Substitutions in a minibinder against an actinomycete DUF7666 protein

The target was a DUF7666 domain-containing protein from Actinomycetes, possibly a single domain of it. All structures and effects described here were predicted computationally, not measured, and real binding may differ.

Target sequence: MASRFVAVHLHSQRVILAGGVVIDLTAIDLSDPVQWCEFHGVTVDGGIAYVYKAVNDAWTTDRGFDYSPGSKTVAPDWDAAPHCGNGLHFGATPGHSRVYMPDATKFVRVGVAVSGLVPLGGKCKAAAVVVAAVEVDRWANEVPQ

Starting design: GYYVEARLYDENGNYREFEFNFPASMTREEIVRETFRRVMRRARQEEGSVEAYRKLQINIQAQ

The two are predicted to dock like this:
Amino acid sequence: MASRFVAVHLHSQRVILAGGVVIDLTAIDLSDPVQWCEFHGVTVDGGIAYVYKAVNDAWTTDRGFDYSPGSKTVAPDWDAAPHCGNGLHFGATPGHSRVYMPDATKFVRVGVAVSGLVPLGGKCKAAAVVVAAVEVDRWANEVPQ
Amino acid sequence: GYYVEARLYDENGNYREFEFNFPASMTREEIVRETFRRVMRRARQEEGSVEAYRKLQINIQAQ
């Protein structure tokens, strides 16, 4: 199991500063999917990262990918290179999944494999949804269907 | 339980403060990990980006 950044940092730093713990955020390798998840507060459980997408009333995006509840979408043009395009793109929170898109009215949470997650700065991309989409509100609470 | 104060510092030395209360059953490592998670999540939600931040200072007090 991959070590979490905080646990590794505490063991390697031996830091006892006035009144507490100091975490050096510049030591985080944001190209590493595990560290990216920890830095952005993404829930990881059993090797699955739970990430978010803003969608329209038809549960789709501008590229037509289907994120309807229960779906497990796969990117047909996957490319692991760390650039925009070629994959399914997600934000760390519902708000971060760009609610300012004019047609975005709903949010979903999906699970993606951490091992295949590609960080793209403030967002990430993945080849496939491995835990089916569920509707959430802007605070990431599940919405009853 | 534990009372926690955290300061999240940007590249210029400006900081943002957070406060948390945690149960007595939590270990120091658990408290630090949860504080880190909550601070970074809140900062990202409210500000859109956290890449300008350089340091998180956490002070833990038994209550």

The 63-residue binder met the target with a helix and a strand. Along the helix, Val32, Phe36 and Met40 covered a largely hydrophobic patch that included target Leu10, Val21, Ile23, Leu25 and Phe39. Farther along, binder Arg44 reached target His40 and His96, and binder Gln45 lay against target Thr93. In the third strand, binder Arg54, Leu56 and Ile58 formed backbone hydrogen bonds with target Leu25, Ile23 and Val21, respectively. Each trial altered the baseline, meaning the best design so far, and was compared with it.

1. With binder arginine 54 changed to tryptophan, predicted recognition of the target was poorer than in the baseline. This strand position kept its backbone hydrogen bond to target Leu25 but stopped packing against target Thr26. A rigid indole may fit this polar neighbor less well than a flexible arginine.

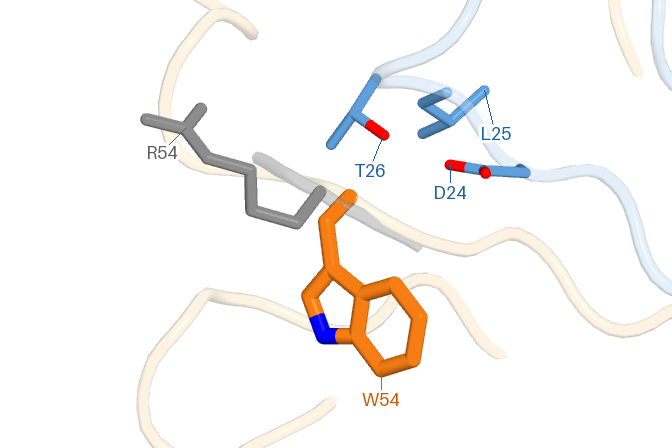
Arginine 54 to tryptophan near target Asp24, Leu25 and Thr26, with the old side chain gray, the new one orange and target residues blue. Here and below, any dashes link polar atoms that lie close in one sampled model; the text goes by what most predictions agree on, which may be fewer bonds.

2. The variant combining methionine 40 to isoleucine and glutamate 51 to phenylalanine lost predicted affinity. In the binder helix, Met40 had rested on target Leu25 and Phe39, while Glu51, in a loop, had only grazed the target. The variant could not be placed reliably, so contacts could not explain the loss.

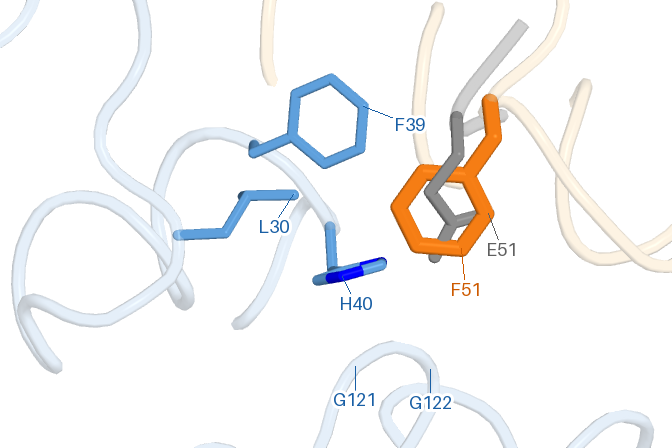
Glutamate 51 to phenylalanine near target Phe39, His40, Gly121 and Gly122.

3. With isoleucine 58 changed to histidine, the binder was predicted to underperform the baseline. The histidine preserved the strand pairing, added a hydrogen bond to the backbone of target Val21 and packed against target Val21 and Ile23. However, binder Leu56 lost its packing on that Ile23. A polar ring may be a poor exchange for an aliphatic side chain here.

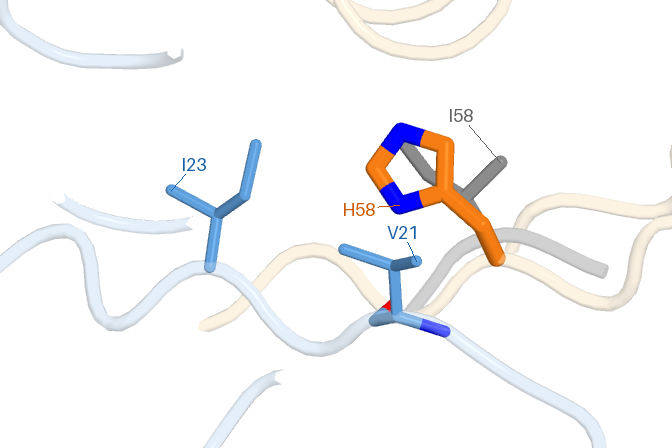
Isoleucine 58 to histidine beside target Val21 and Ile23.

4. For the arginine 44 to serine variant, modelled binding improved, and it became the baseline. The arginine had hydrogen-bonded to target His40, His96 and the Gly122 backbone, whereas serine hardly reached the target. Binder Glu51 now bonded to that Gly122 backbone instead. The arginine's bonds may not have repaid the cost of fitting a long side chain into this site.

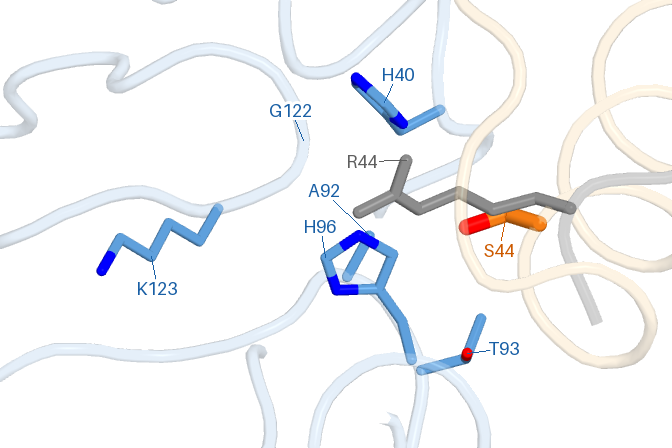
Arginine 44 to serine among target His40, Ala92, Thr93, His96 and Gly122.

5. The sequence containing valine 50 to serine was predicted to bind more loosely. In the binder loop, valine had packed against target Phe39 and His40, which serine only brushed. Hydrogen bonds also shifted nearby, but the likely cost was the loss of nonpolar cover for those rings.

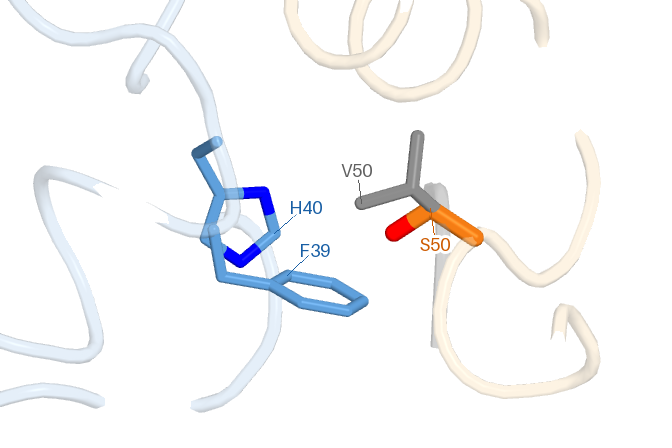
Valine 50 to serine beside target Phe39 and His40.

6. Arginine 28 to histidine, together with glutamate 51 to aspartate, brought no real departure from the baseline in predicted affinity. Binder His28, on the helix, gained contact with target Ile16, while the shorter Asp51 gave up the hydrogen bond to target Gly122. Either both changes mattered little or they offset each other.

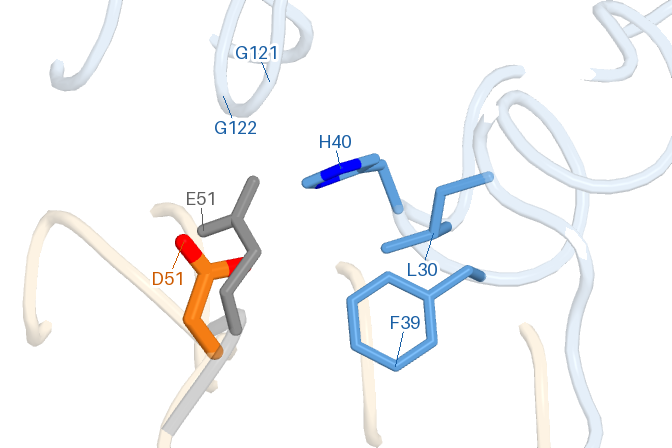
Glutamate 51 to aspartate near target Phe39, His40 and Gly122.

7. With phenylalanine 36 to valine and glutamate 51 to arginine, predicted recognition was far poorer, and no dependable binding arrangement emerged. Binder Phe36 had spanned target Val6, Ile23, Leu25 and Glu38. Shrinking it could have hollowed out the interface, although the charge reversal at binder position 51 may also have contributed.

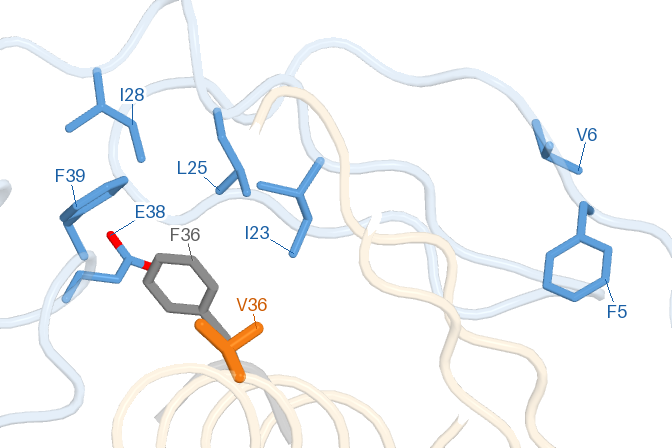
Phenylalanine 36 to valine near target Val6, Ile23, Leu25 and Glu38.

8. The variant with valine 32 to isoleucine and glutamine 45 to methionine gained greatly in predicted affinity and became the baseline. Binder Ile32 packed on target Leu10 and Val21, as valine had. Binder Met45 lost glutamine's hydrogen bond to the target Arg138 backbone, kept contact with target Thr93 and Trp139, and also reached target Ala140. Better hydrophobic packing at either helix position could explain the gain, but neither substitution was tested alone.

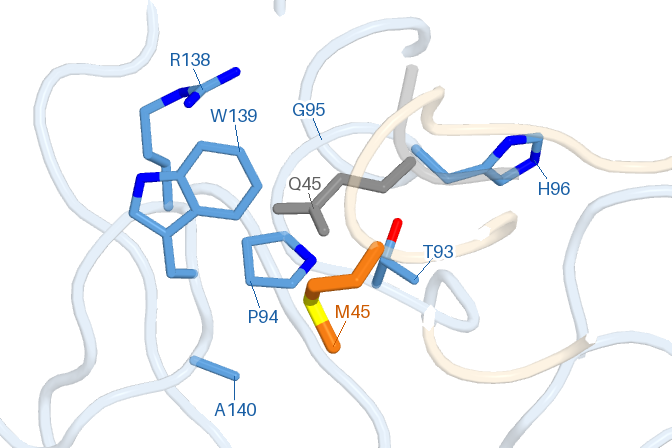
Glutamine 45 to methionine near target Thr93, Arg138, Trp139 and Ala140.

9. With isoleucine 32 to lysine and phenylalanine 36 to tyrosine in place, the binder roughly matched the baseline in the model. Binder Lys32 lay against target Val21 and Ile23, presumably using its hydrocarbon stem. Binder Tyr36 kept an aromatic ring on target Leu25 and Glu38, trading target Phe5 and Val6 for Ile23. The pair was not carried forward.

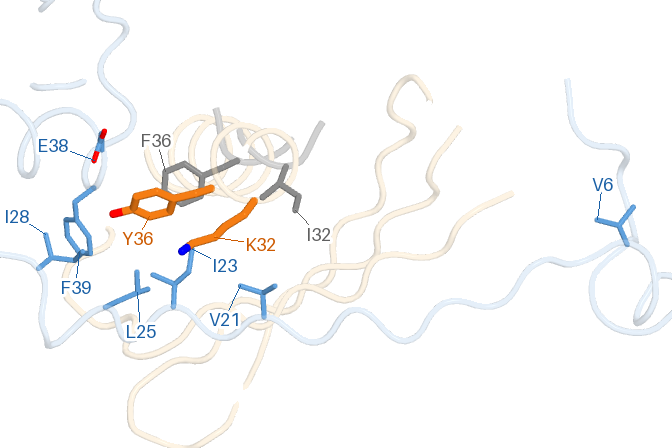
Phenylalanine 36 to tyrosine and isoleucine 32 to lysine near target Val21, Ile23, Leu25 and Glu38.

10. For serine 44 to arginine with methionine 45 to glutamine, predicted binding deteriorated sharply. Both substitutions restored starting residues. Binder Ser44 had, in this baseline, hydrogen-bonded to the backbone of target His40; arginine kept that bond and added further contacts. Binder Gln45 retained target Trp139 but lost Thr93 and Ala140. Crowding and weaker nonpolar packing may both have played a part.

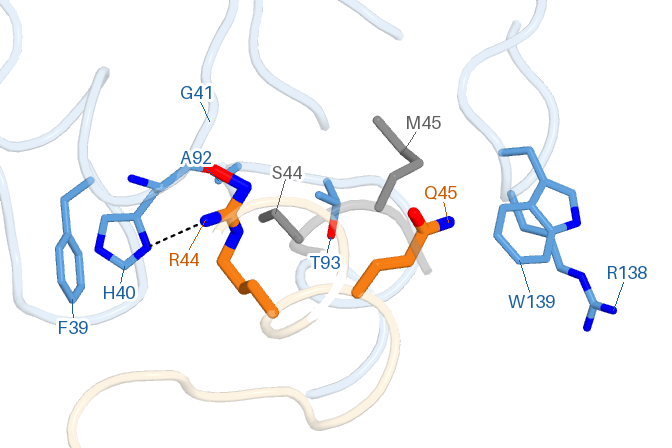
Serine 44 to arginine and methionine 45 to glutamine near target His40, Ala92, Thr93 and Trp139.

11. The sequence containing glutamate 29 to aspartate bound with essentially unchanged tightness in the prediction, so the baseline stayed. Aspartate packed against target Leu10, which glutamate had only skimmed. Keeping the same charge at this peripheral helix position apparently disturbed little.

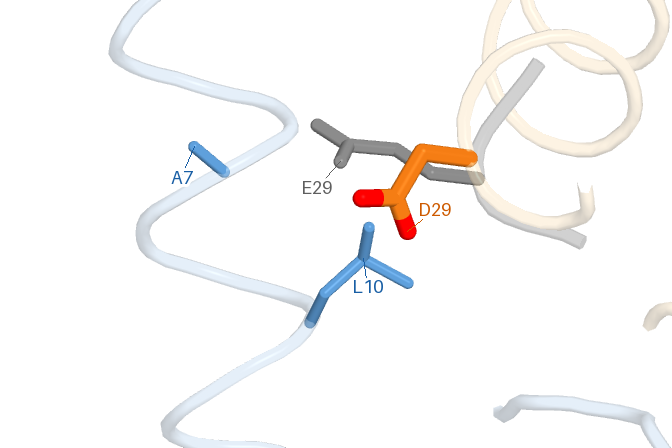
Glutamate 29 to aspartate near target Ala7 and Leu10.

12. Changing arginine 28 to lysine likewise left computed affinity near the baseline, and it was not kept. Arginine had made slight contact with target Gly20 and Val21, and lysine made equally slight contact with target Gly19. Neither basic side chain seemed to contribute much.

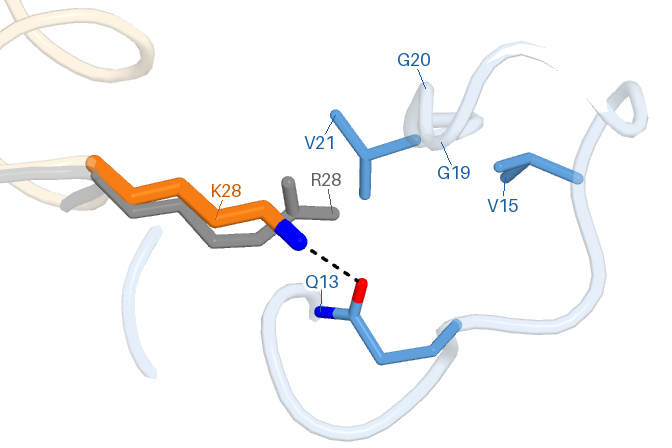
Arginine 28 to lysine near target Gly19, Gly20 and Val21.

13. In the serine 44 to glutamine variant, predicted recognition was poorer. Glutamine kept the bond to the target His40 backbone, added one to its side chain and packed against target Ala92 and Thr93. Meanwhile, binder Met45 lost contact with target Ala140. As with arginine, the extra bulk may have kept the helix from settling.

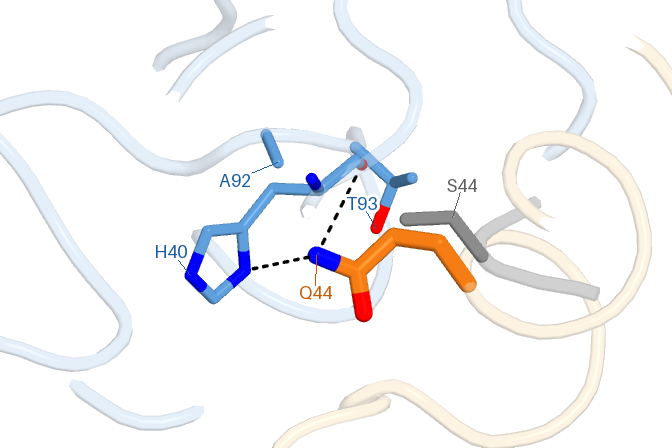
Serine 44 to glutamine beside target His40, Ala92 and Thr93.

14. The serine 44 to histidine variant lost predicted affinity. The ring replaced serine's bond to the target backbone with hydrogen bonds to the side chains of target His40 and Thr93, and pressed against target Ala92 and His96. Again, a larger residue made more contacts yet fared worse, suggesting limited room.

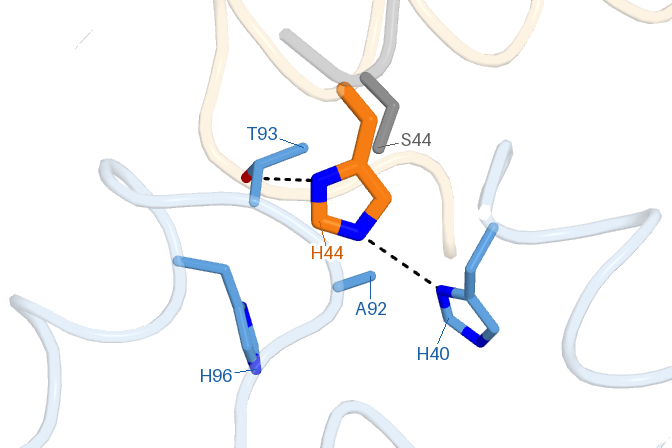
Serine 44 to histidine among target His40, Ala92, Thr93 and His96.

15. With glutamate 29 to isoleucine and valine 50 to phenylalanine, the binder fell far below the baseline in the model. Binder position 29 remained marginal to the interface. Binder Phe50 lost valine's close packing on target Phe39, and neighboring Glu51 lost its bond to target Gly122. The ring may have been too large for the loop, though its effect was not isolated.

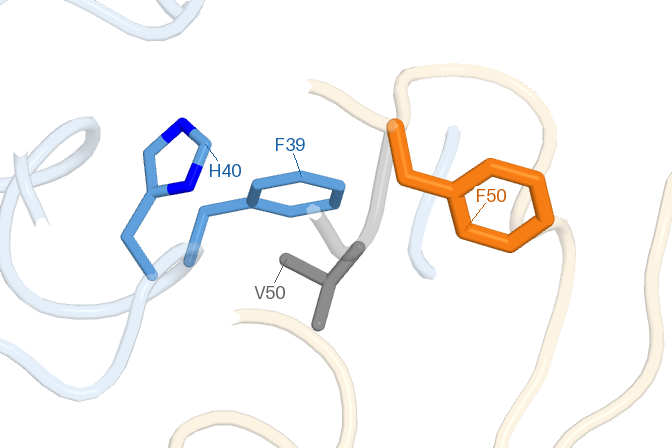
Valine 50 to phenylalanine near target Phe39 and His40.

16. For the serine 44 to alanine variant, predicted binding persisted about unchanged, and serine was retained. Alanine lacked the hydrogen bond to the target His40 backbone and made only faint contact. Small size therefore seemed to matter more than the hydroxyl.

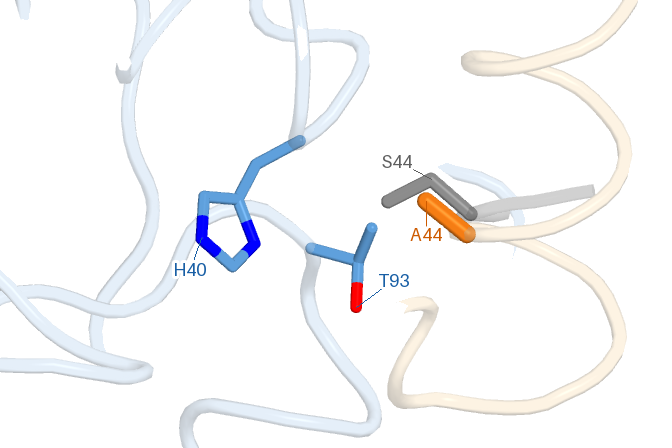
Serine 44 to alanine near target His40 and Thr93.

17. The sequence containing arginine 28 to histidine and serine 49 to glycine was predicted to bind about as tightly as the baseline, which stayed. Binder His28 made no lasting contact, and loop residue Gly49, like serine, only grazed target His96. Binder Glu51 lost its bond to target Gly122, again with no evident penalty.

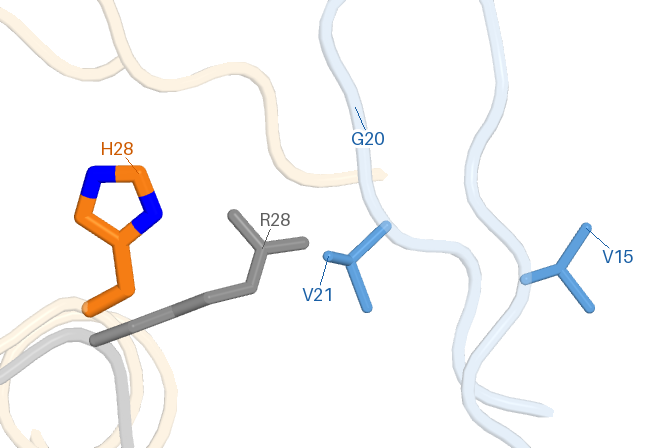
Arginine 28 to histidine near target Val15, Gly20 and Val21.

18. Changing arginine 41 to alanine made no appreciable difference to predicted affinity, and it was not adopted. Alanine still packed against target Gly41 but lost arginine's hydrogen bond to its backbone. That bond from the binder helix appeared dispensable, perhaps because water could replace it.

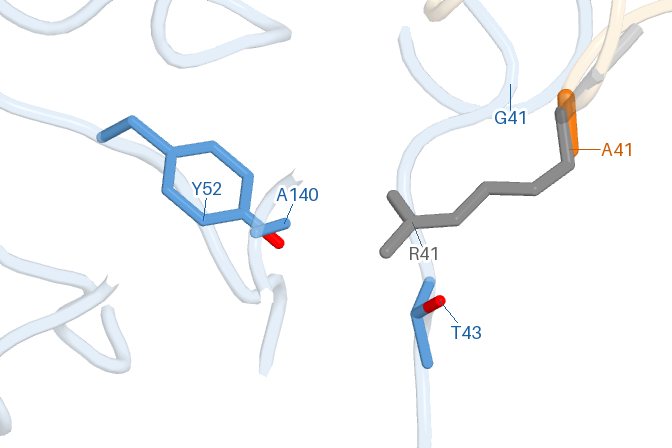
Arginine 41 to alanine near target Gly41 and Thr43.

The best design was the one from trial 8, carrying arginine 44 to serine, valine 32 to isoleucine and glutamine 45 to methionine. Its interface was modelled with confidence, and its predicted binding was far better than at the start.

Final design: GYYVEARLYDENGNYREFEFNFPASMTREEIIRETFRRVMRRASMEEGSVEAYRKLQINIQAQ

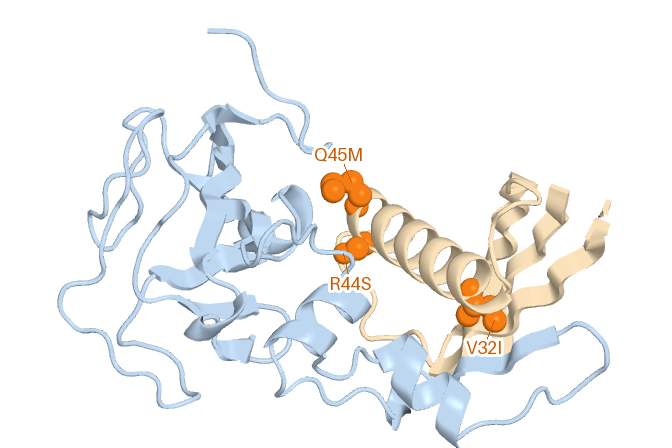
The final complex, with the target pale blue, the binder pale orange and the side chains that differ from the start as orange spheres.

For this target, the predictions favored a binder strand paired with target residues 21 to 25, keeping Arg54 over tryptophan and Ile58 over histidine. Beside it, they favored a helix with an aromatic residue at position 36 over target Leu25, and Met40 retained against target Phe39. Binder Ile32 and Met45 were favored as a pair, the methionine lying on target Thr93, Trp139 and Ala140, although Lys32 was tolerated alongside Tyr36. Binder position 44 did best with serine or alanine, and position 50 with compact, nonpolar valine. Binder positions 28, 41 and 49 accepted the changes tried, and position 29 accepted aspartate.

The predictions argued against bulk at binder position 44, against serine at position 50 and, less certainly, against phenylalanine at 50 or valine at 36. Throughout, a good steric fit appeared to count for more than extra hydrogen bonds.